# Tuning an antibody against an ArsR family regulator

Target, a DNA-binding transcriptional regulator of the ArsR family: MASTFAVLADPHRREILDVLRAGERPVNDLVDWLALTQPAVSKHLRVLREAGLVEVRRDAQRRLYRLRAEPLAEVDAWLAPYRRMWERSLDALEERLDGMDG

Starting antibody Fv: VH: QVQLQQSDAELVKPGASVKISCKASGYTSSSNYLHWVKQKPEQGLEWIGYIDLKSGSTKYNEKFKGKATLTADKSSSTAYMQLNSLTSEDSAVYFCKMSYIGYWGQGTTLTVSS VL: DIVMTQSQKFMSTSLGNRVSVTCKASQNIWTIIAWFQQKPGQSPKTLIYSARIRASGVPDRFTGSGSGTDFTLTINNVQSEDLAEYFCQQGYKTIPTFGGGTKLEIK

Backbone model:
């Protein structure tokens, strides 16, 4: 699998994924929201598609892109131990605050 | 850099129609959609619709169907909005803009005297 | 339609202070929100899009935050030229809608 982290490092690619959460969109809708050139958006979509983060289907004479979240599992798995560290820090603070009442 | 030049302010009588223009020039690589927005001092901003400058395809806010008609001249990169059956409620500043978050025209003030 | 609510119509502050303009969406819009600045007598200007990303040429004292339904535009170190009205806009649904606006006064 191509590195999902490398693909997500680009803020425009993250923006594209965010917009696609609302549903399938043609390229022109993405260009309209992002204020990027159509060639630039198309290049980002190719990178995202090759990483498995979007897929395209044909609807008559246009192409509709939609989000595929499966490769994001790699990022989620990487974040899990860091979330647990944060949870431990919050538990420690909560215990300290409770002790102040006593 | 995109520049949007709108037609001059209009003073019209109730019942009339008016046609406001918006000419796009400069670098336009971002979007083919030209949006129209209405602004009244107390009611804020309302989206009217867009027109795709290349295909002529339109999408309207349901509130403005029948009131507004969007057209474009592809050869001159000029969009038009016609407002029909004008009343005092149509008095507002009307903006064109390129893309949802892009550049705004200077605005066209419409005053319907009644 | 998604209703965008800016509960404060007017805000007043002093030079150098920090202010926060809030916007609430009637349903989850994730991060698909933009903020505009409109100075008196001028057209709106884009400040922030995608909740946190500054548009080109916008000073770093303007920041955006939030996700889901609650969003904030923060202006740090307020300057005299920040006298303006601030609007939010959602782009999550096909029909965009705007907040009612918040006018910032500088005393």
């Amino acid at each position: 699998m191509a590195s999902t982290f490398a693909v997500l490092a680009d803020p425009h690619r993250r923006e594209i994924l965010d917009v696609l959460r609302a549903g399938e969109r043609p390229v022109n809708d993405l260009v309209d929201w992002l204020a990027l050139t159509q060639p630039a958006v198309s290049k980002h979509l190719r990178v995202l598609r090759e990483a498995g983060l979007v897929e395209v289907r044909r609807d008559a004479q246009r192409r509709l892109y939609r989000l595929r979240a499966e490769p994001l599992a790699e990022v989620d798995a990487w974040l899990a131990p860091y979330r647990r560290m944060w949870e431990r820090s919050l538990d420690a603070l909560e215990e300290r605050l409770d002790g102040m009442d006593g | 850099q995109v520049q949007l030049q709108q037609s001059d302010a209009e003073l019209v009588k109730p019942g009339a129609s008016v046609k406001i223009s918006c000419k796009a020039s400069g670098y336009t690589s971002s979007s083919n959609y030209l949006h129209w927005v209405k602004q009244k001092p107390e009611q804020g901003l309302e989206w009217i619709g867009y027109i795709d400058l290349k295909s002529g395809s339109t999408k309207y806010n349901e509130k403005f169907k029948g009131k507004a008609t969007l057209t474009a001249d592809k050869s001159s990169s000029t969009a038009y909005m016609q407002l029909n059956s004008l009343t005092s409620e149509d008095s507002a500043v009307y903006f064109c803009k390129m893309s949802y978050i892009g550049y705004w025209g200077q605005g066209t003030t419409l005053t319907v005297s009644s | 339609d998604i209703v965008m609510t800016q509960s404060q119509k007017f805000m007043s502050t002093s030079l150098g202070n920090r202010v926060s303009v809030t916007c609430k969406a009637s349903q989850n819009i994730w991060t698909i929100i933009a903020w505009f600045q409109q100075k008196p007598g001028q057209s709106p200007k884009t400040l922030i899009y995608s909740a946190r990303i500054r548009a080109s040429g916008v000073p770093d004292r303007f920041t955006g935050s939030g996700s889901g339904t609650d969003f904030t535009l923060t202006i740090n170190n307020v300057q005299s030229e920040d006298l303006a009205e601030y609007f939010c806009q959602q782009g999550y649904k096909t029909i965009p809608t705007f907040g009612g606006g918040t006018k910032l006064e500088i005393k």

The site comprises helical residues Glu15, Asp18, Val19, Arg21, Ala22, Asn28, Asp29, Val31, Asp32, Trp33, Gln38 and Pro39, plus loop residues Arg25 and Leu34 to Thr37. Target residues have no prefix, while H: and L: mark the antibody's heavy and light chains, each numbered sequentially.

All structures and binding outcomes here are computed, not measured. Each variant is built on and compared with the running best, replacing it only if predicted affinity rises.

## 1. H:Y100Q and H:G102R

What do glutamine and arginine do in CDR-H3?

Prediction: Affinity is higher, and both swaps enter the running best. H:Gln100 keeps tyrosine's backbone hydrogen bond to Asp32 and its packing on Trp33, and adds a side-chain hydrogen bond to Asp32. H:Arg102 reaches Ala35, where glycine had no stable contact. An amide suits an aspartate partner, but this variant cannot apportion credit.

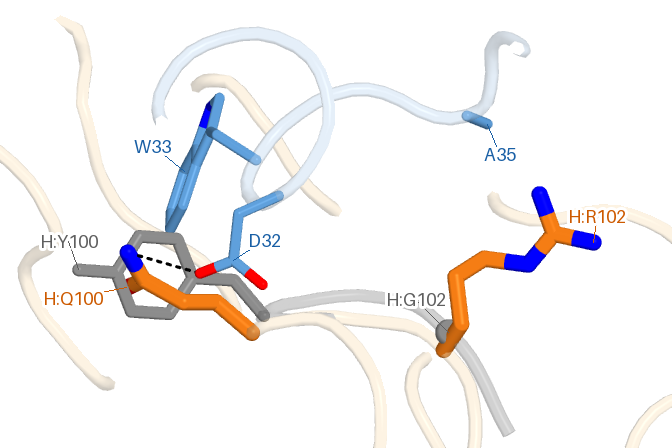
H:Y100Q and H:G102R beside Asp32, Trp33 and Ala35, with old side chains gray, new ones orange and target residues blue. In every panel, a dashed line is a polar contact in that particular model; some don't hold up in repeat predictions, and the text doesn't count them.

## 2. H:Y33R and L:I33L

How does a CDR-H1 arginine fare alongside a CDR-L1 leucine?

Prediction: Computed binding goes up, and both swaps stay. H:Tyr33 hydrogen-bonded to Asp29, whereas arginine forms salt bridges with Asp29 and Asp32 while still lying against Asn28. L:Leu33 only grazes Trp33, as isoleucine did. Charge pairing is the likelier cause, though it is not isolated.

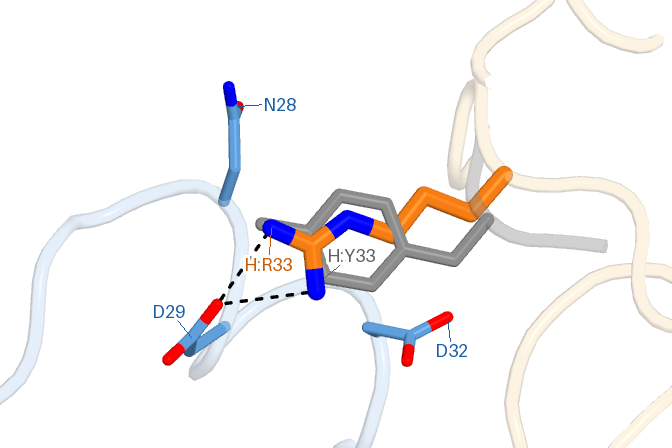
H:Y33R with Asn28, Asp29 and Asp32.

## 3. H:R102S and L:Y92L

What if side chains shrink in CDR-H3 and CDR-L3?

Prediction: Affinity is lower. H:Ser102 gives up the Ala35 contact. L:Leu92 retains tyrosine's packing on Ala22 and backbone hydrogen bond to Arg25, but lacks its broad ring. Either swap could be responsible.

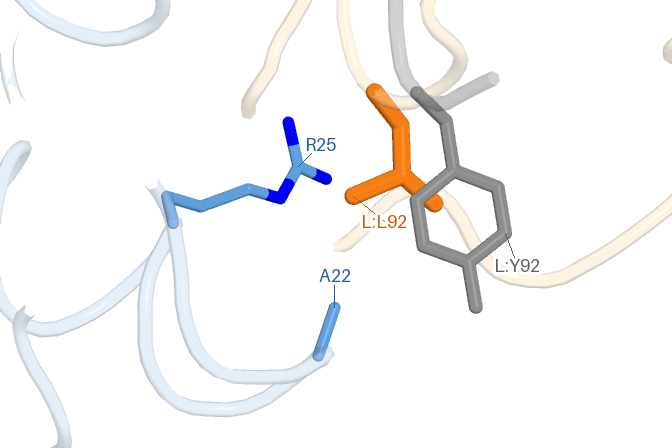
L:Y92L with Ala22 and Arg25.

## 4. H:S99K

What follows when a CDR-H3 serine becomes lysine?

Prediction: Computed binding goes down. Serine sat against Asp32, while lysine hydrogen-bonds to the backbone of Val31, Leu34 and Leu36. Those bonds may not repay the cost of confining a flexible, charged side chain.

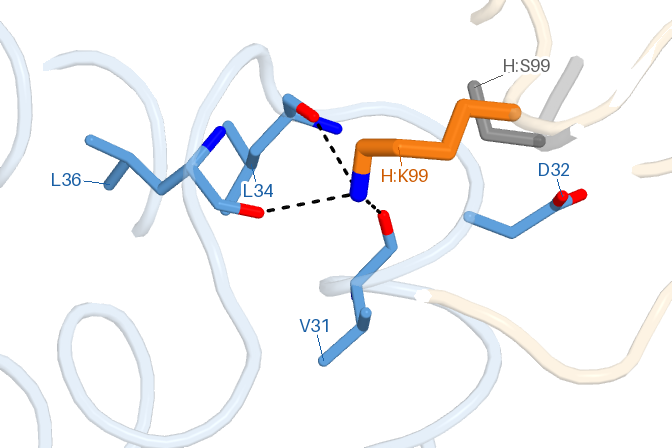
H:S99K with Val31, Asp32, Leu34 and Leu36.

## 5. L:I32K and L:S50R

How do positive charges in CDR-L1 and CDR-L2 affect binding?

Prediction: Affinity is far lower, and no reliable pose emerges. L:Ile32 had rested on Val19 and Trp33, and L:Ser50 had hydrogen-bonded to Glu15 and Trp33. Lysine may be unsuited to that hydrophobic patch, or arginine too large for serine's place.

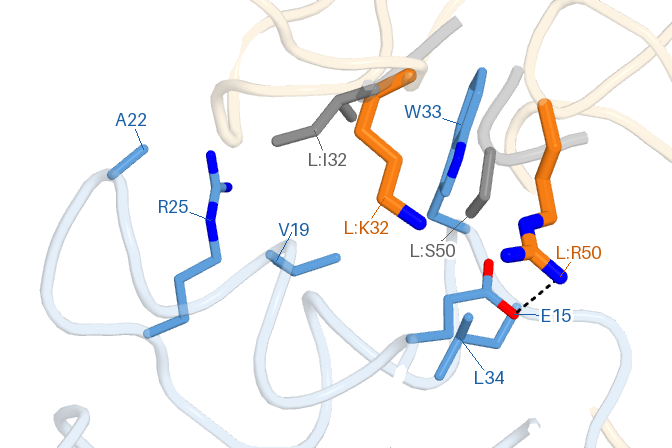
L:I32K and L:S50R near Glu15, Val19 and Trp33.

## 6. H:S29T, L:A34V and L:I53V

What comes of conservative swaps in CDR-H1, CDR-L1 and CDR-L2?

Prediction: The result is a predicted loss. H:Thr29 stays peripheral, L:Val34 presses on Trp33 where alanine only brushed it, and L:Val53 loses isoleucine's contact with Glu15. Crowding at Trp33 or the shortened reach to Glu15 could explain it.

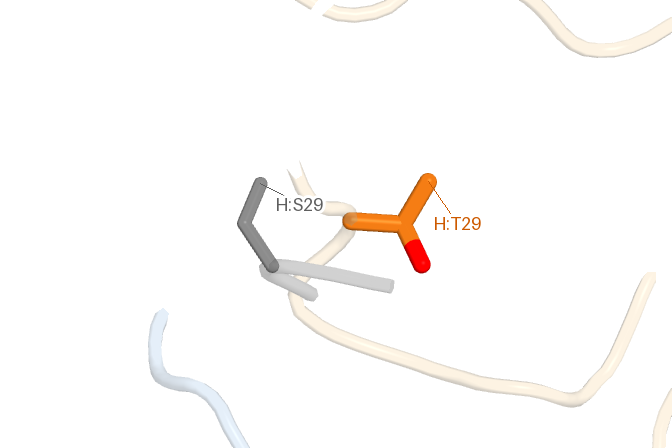
H:S29T, with the old binder overlaid on the new pose and no target residue near enough to draw.

## 7. H:R102G and L:L33T

What if glycine returns to CDR-H3 and threonine enters CDR-L1?

Prediction: Affinity is about the same. H:Gly102 loses arginine's contact with Ala35, but H:Ile101 takes it up. L:Thr33, like leucine, hardly meets Trp33. Neither replaced side chain appears essential.

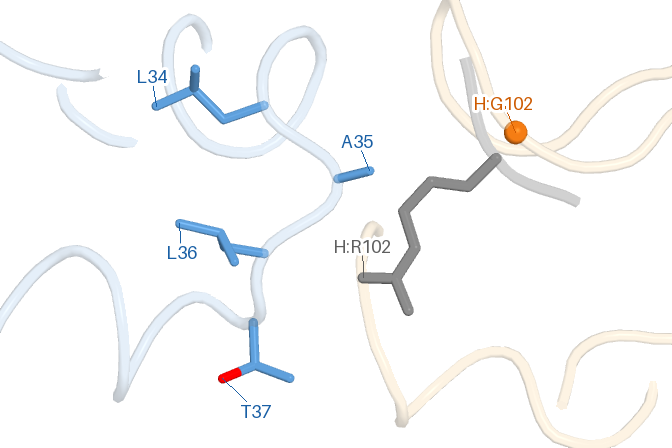
H:R102G beside Leu34, Ala35, Leu36 and Thr37.

## 8. H:Q100P and H:R102K

How does CDR-H3 respond to proline and lysine?

Prediction: Computed binding drops sharply. H:Lys102 still meets Ala35, but H:Pro100, though lying against Asp32 and Trp33, loses both of glutamine's hydrogen bonds to Asp32. Proline has no backbone NH to donate and restricts loop shape, making it the likelier cause.

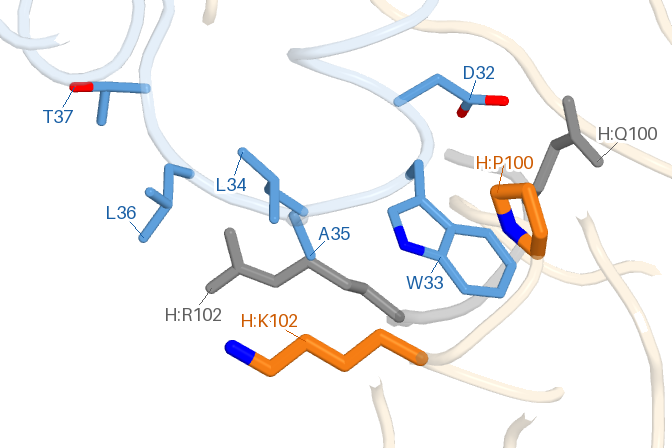
H:Q100P and H:R102K with Asp32, Trp33 and Ala35.

## 9. H:S31K and L:G91S

What happens when small residues in CDR-H1 and CDR-L3 grow?

Prediction: There is a large predicted loss, with no dependable pose. H:Ser31 had only skimmed Val31 and Asp32, and L:Gly91 had skimmed Arg25 and Trp33. Such light contacts do not explain the result, although glycine may permit a loop shape or close approach that serine cannot.

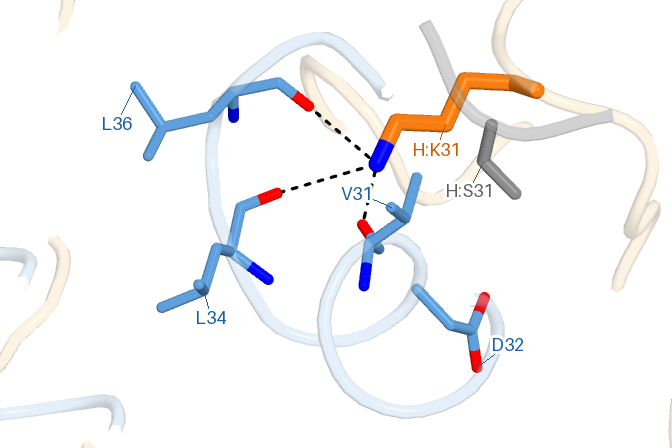
H:S31K near Val31, Asp32, Leu34 and Leu36.

## 10. L:T31S and L:A34V

What if one CDR-L1 residue shrinks while another grows?

Prediction: Affinity is lower. L:Ser31 loses threonine's faint touch on Asp18, and L:Val34 again presses on Trp33. Both variants containing this valine decline, suggesting that alanine fits better, though the swap is never tested alone.

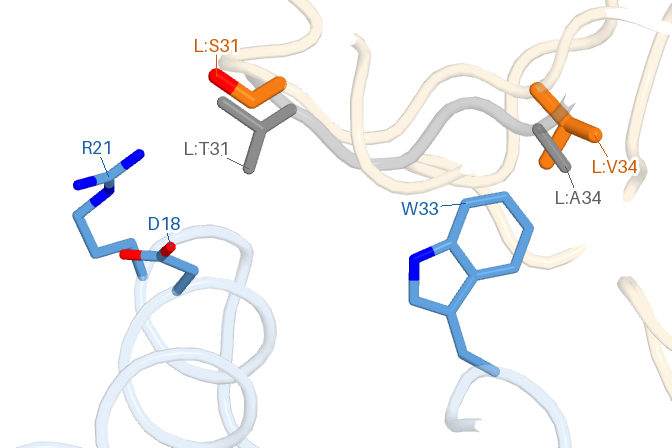
L:A34V and L:T31S with Asp18, Arg21 and Trp33.

## 11. H:S99Y

How does an aromatic ring compare with serine in CDR-H3?

Prediction: Computed binding goes down. Tyrosine extends serine's contact with Asp32 to include Val31, but its bulk may fit poorly beside the aspartate.

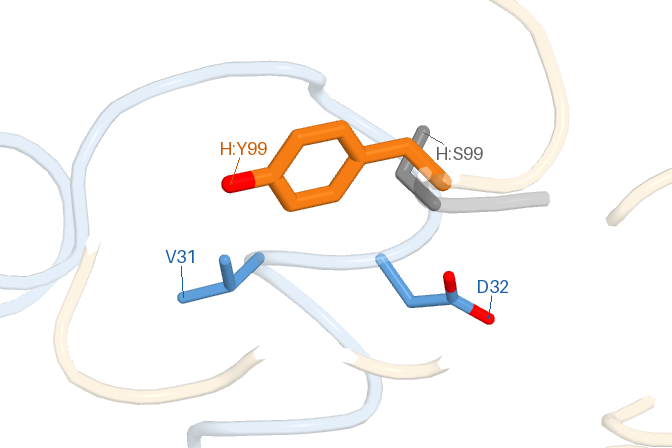
H:S99Y with Val31 and Asp32.

## 12. H:S99N and H:R102Y

What do asparagine and tyrosine bring to CDR-H3?

Prediction: They bring a predicted loss. H:Asn99 stays against Asp32 and adds hydrogen bonds to the backbone of Val31, Asp32 and Leu34. H:Tyr102 meets Ala35 as arginine did. These contacts leave the decline unexplained.

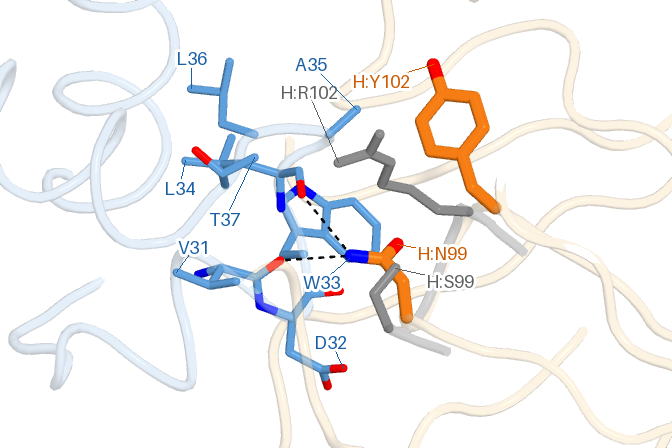
H:S99N and H:R102Y near Val31, Asp32, Leu34 and Ala35.

## 13. H:S99A

What is the effect of removing this CDR-H3 hydroxyl?

Prediction: Affinity is lower. Alanine touches Asp32 just as serine does, so smallness alone seems insufficient. The hydroxyl may suit the polar surroundings or help shape the loop.

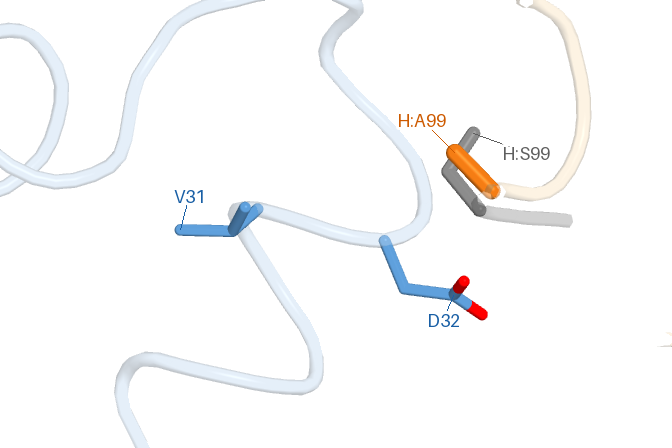
H:S99A with Val31 and Asp32.

## 14. L:I32L

Does moving a side-chain branch in CDR-L1 matter?

Prediction: Computed binding goes up, and leucine joins the running best. It keeps isoleucine's contacts with Val19 and Trp33 and also reaches Ala22, probably filling this hydrophobic patch better. Nearby, L:Ala34 settles against Trp33, and L:Tyr49 replaces L:Ser50 in hydrogen-bonding to Glu15.

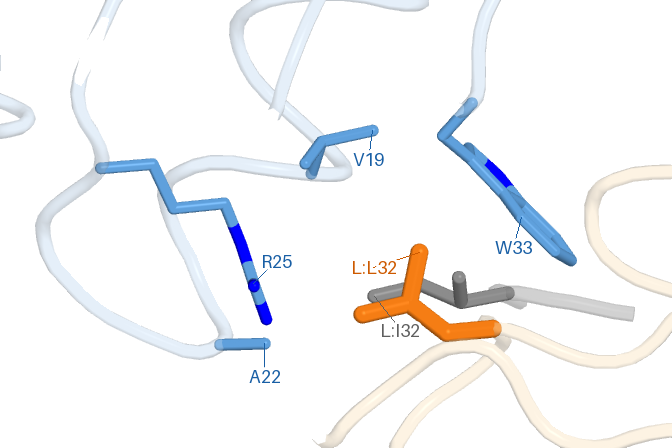
L:I32L with Val19, Ala22 and Trp33.

## 15. L:W30D, L:T31I and L:I95T

How do two CDR-L1 swaps fare with one in CDR-L3?

Prediction: The result is a predicted gain, and all three carry forward. L:Asp30 keeps tryptophan's contact with Ala22 and adds a salt bridge to Arg21. L:Ile31 lies against Asp18, which threonine did not steadily reach. Neither residue at L:95 holds a contact. The new charge pair and packing plausibly help, but neither is isolated.

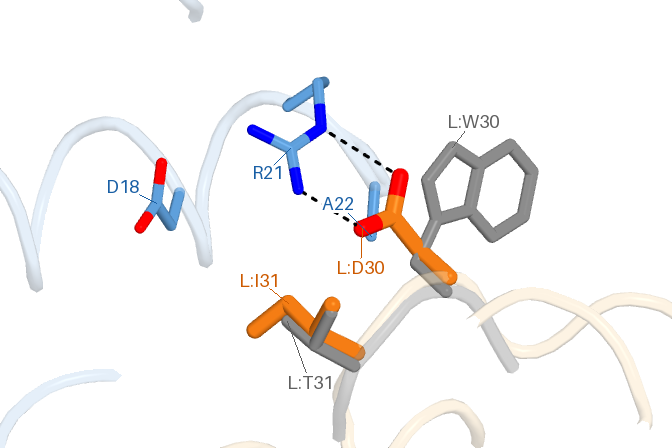
L:W30D and L:T31I with Asp18, Arg21 and Ala22.

## 16. H:S99K

What does this CDR-H3 lysine do with the revised light chain?

Prediction: Affinity is essentially unchanged, so serine stays. Lysine again bonds to the backbone of Val31, Leu34 and Leu36, and now also packs against Val31 and Asp32. That may offset its cost, suggesting that its effect depends on the surrounding design.

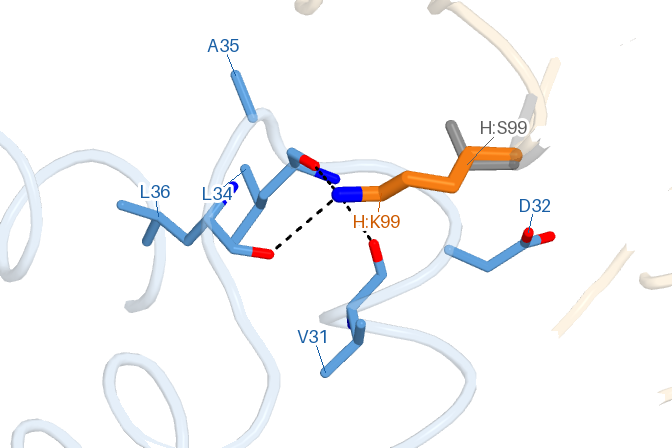
H:S99K with Val31, Asp32, Leu34 and Leu36.

## 17. H:S31I

What if a CDR-H1 serine becomes hydrophobic?

Prediction: Computed binding holds level. Serine only grazed Val31 and Asp32, and isoleucine makes no lasting contact, while neighbouring H:Asn32 gains a hydrogen bond to Gln38. Position H:31 seems to contribute little directly.

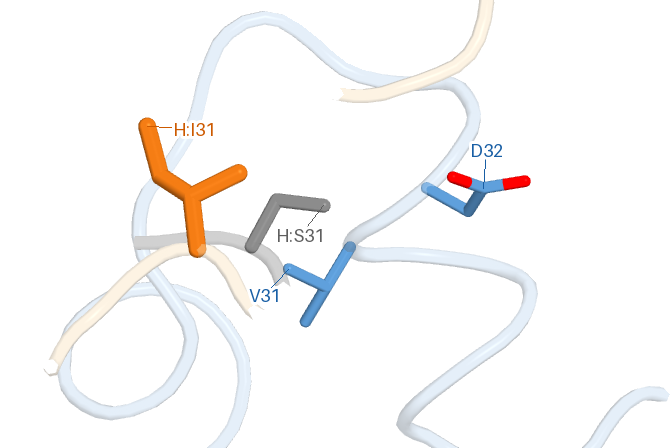
H:S31I near Val31 and Asp32.

## 18. H:Q100Y

What happens when the original tyrosine returns to CDR-H3?

Prediction: Affinity is lower. Tyrosine keeps backbone hydrogen bonding to Asp32 and packs on Asp32 and Trp33, but glutamine's side-chain bond disappears. Contacts from H:Arg33, L:Ala34 and L:Tyr49 also loosen. This lone reversal favors glutamine, probably for its amide and slimmer shape.

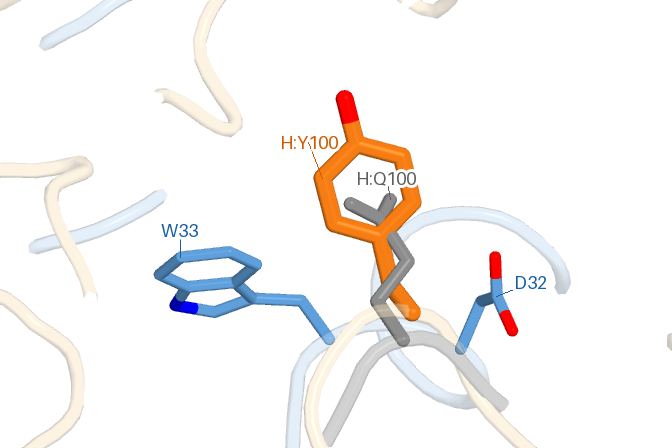
H:Q100Y with Asp32 and Trp33.

## The resulting design

Variant 15 is the overall best, with a confidently modelled interface and far higher predicted affinity than the start. It carries H:Y33R, H:Y100Q, H:G102R, L:W30D, L:T31I, L:I32L, L:I33L and L:I95T.

Final sequence: VH: QVQLQQSDAELVKPGASVKISCKASGYTSSSNRLHWVKQKPEQGLEWIGYIDLKSGSTKYNEKFKGKATLTADKSSSTAYMQLNSLTSEDSAVYFCKMSQIRYWGQGTTLTVSS VL: DIVMTQSQKFMSTSLGNRVSVTCKASQNIDILLAWFQQKPGQSPKTLIYSARIRASGVPDRFTGSGSGTDFTLTINNVQSEDLAEYFCQQGYKTTPTFGGGTKLEIK

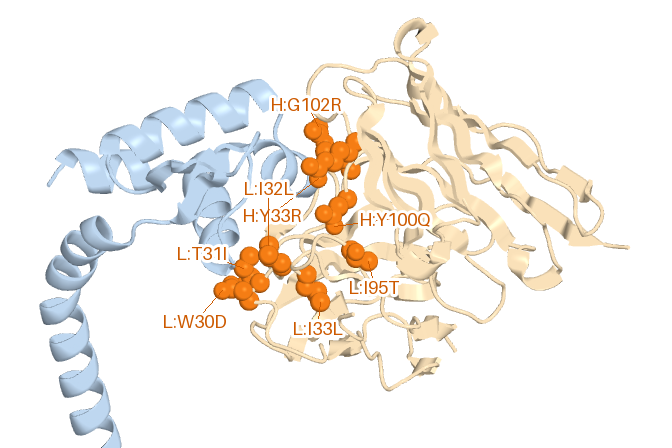
The whole final complex, with the target pale blue, the binder pale orange and side chains that differ from the start shown as orange spheres.

## What this target wants

The predictions favor polar partners around Asp29 and Asp32: arginine at H:33, histidine at H:35, and glutamine at H:100 with its backbone free to hydrogen-bond. None of the replacements tried at H:99 beats serine, even those making more hydrogen bonds.

For Val19, Ala22 and Trp33, they favor well-fitted hydrophobic side chains, especially leucine at L:32, supported by H:Ile101, L:Ala34 and L:Tyr92. Around this patch, the best model pairs L:Asp30 with Arg21 and L:Arg52 with Asp18, packs L:Ile31 on Asp18, and hydrogen-bonds L:Tyr49 to Glu15 and L:Ser50 to Trp33. Positions H:31, H:102 and L:33 appear more forgiving.

The predictions argue against tyrosine or alanine at H:99 and tyrosine at H:100. Proline at H:100, valine at L:34, and the pairs L:I32K with L:S50R and H:S31K with L:G91S are also best avoided, though that evidence comes only from combined swaps.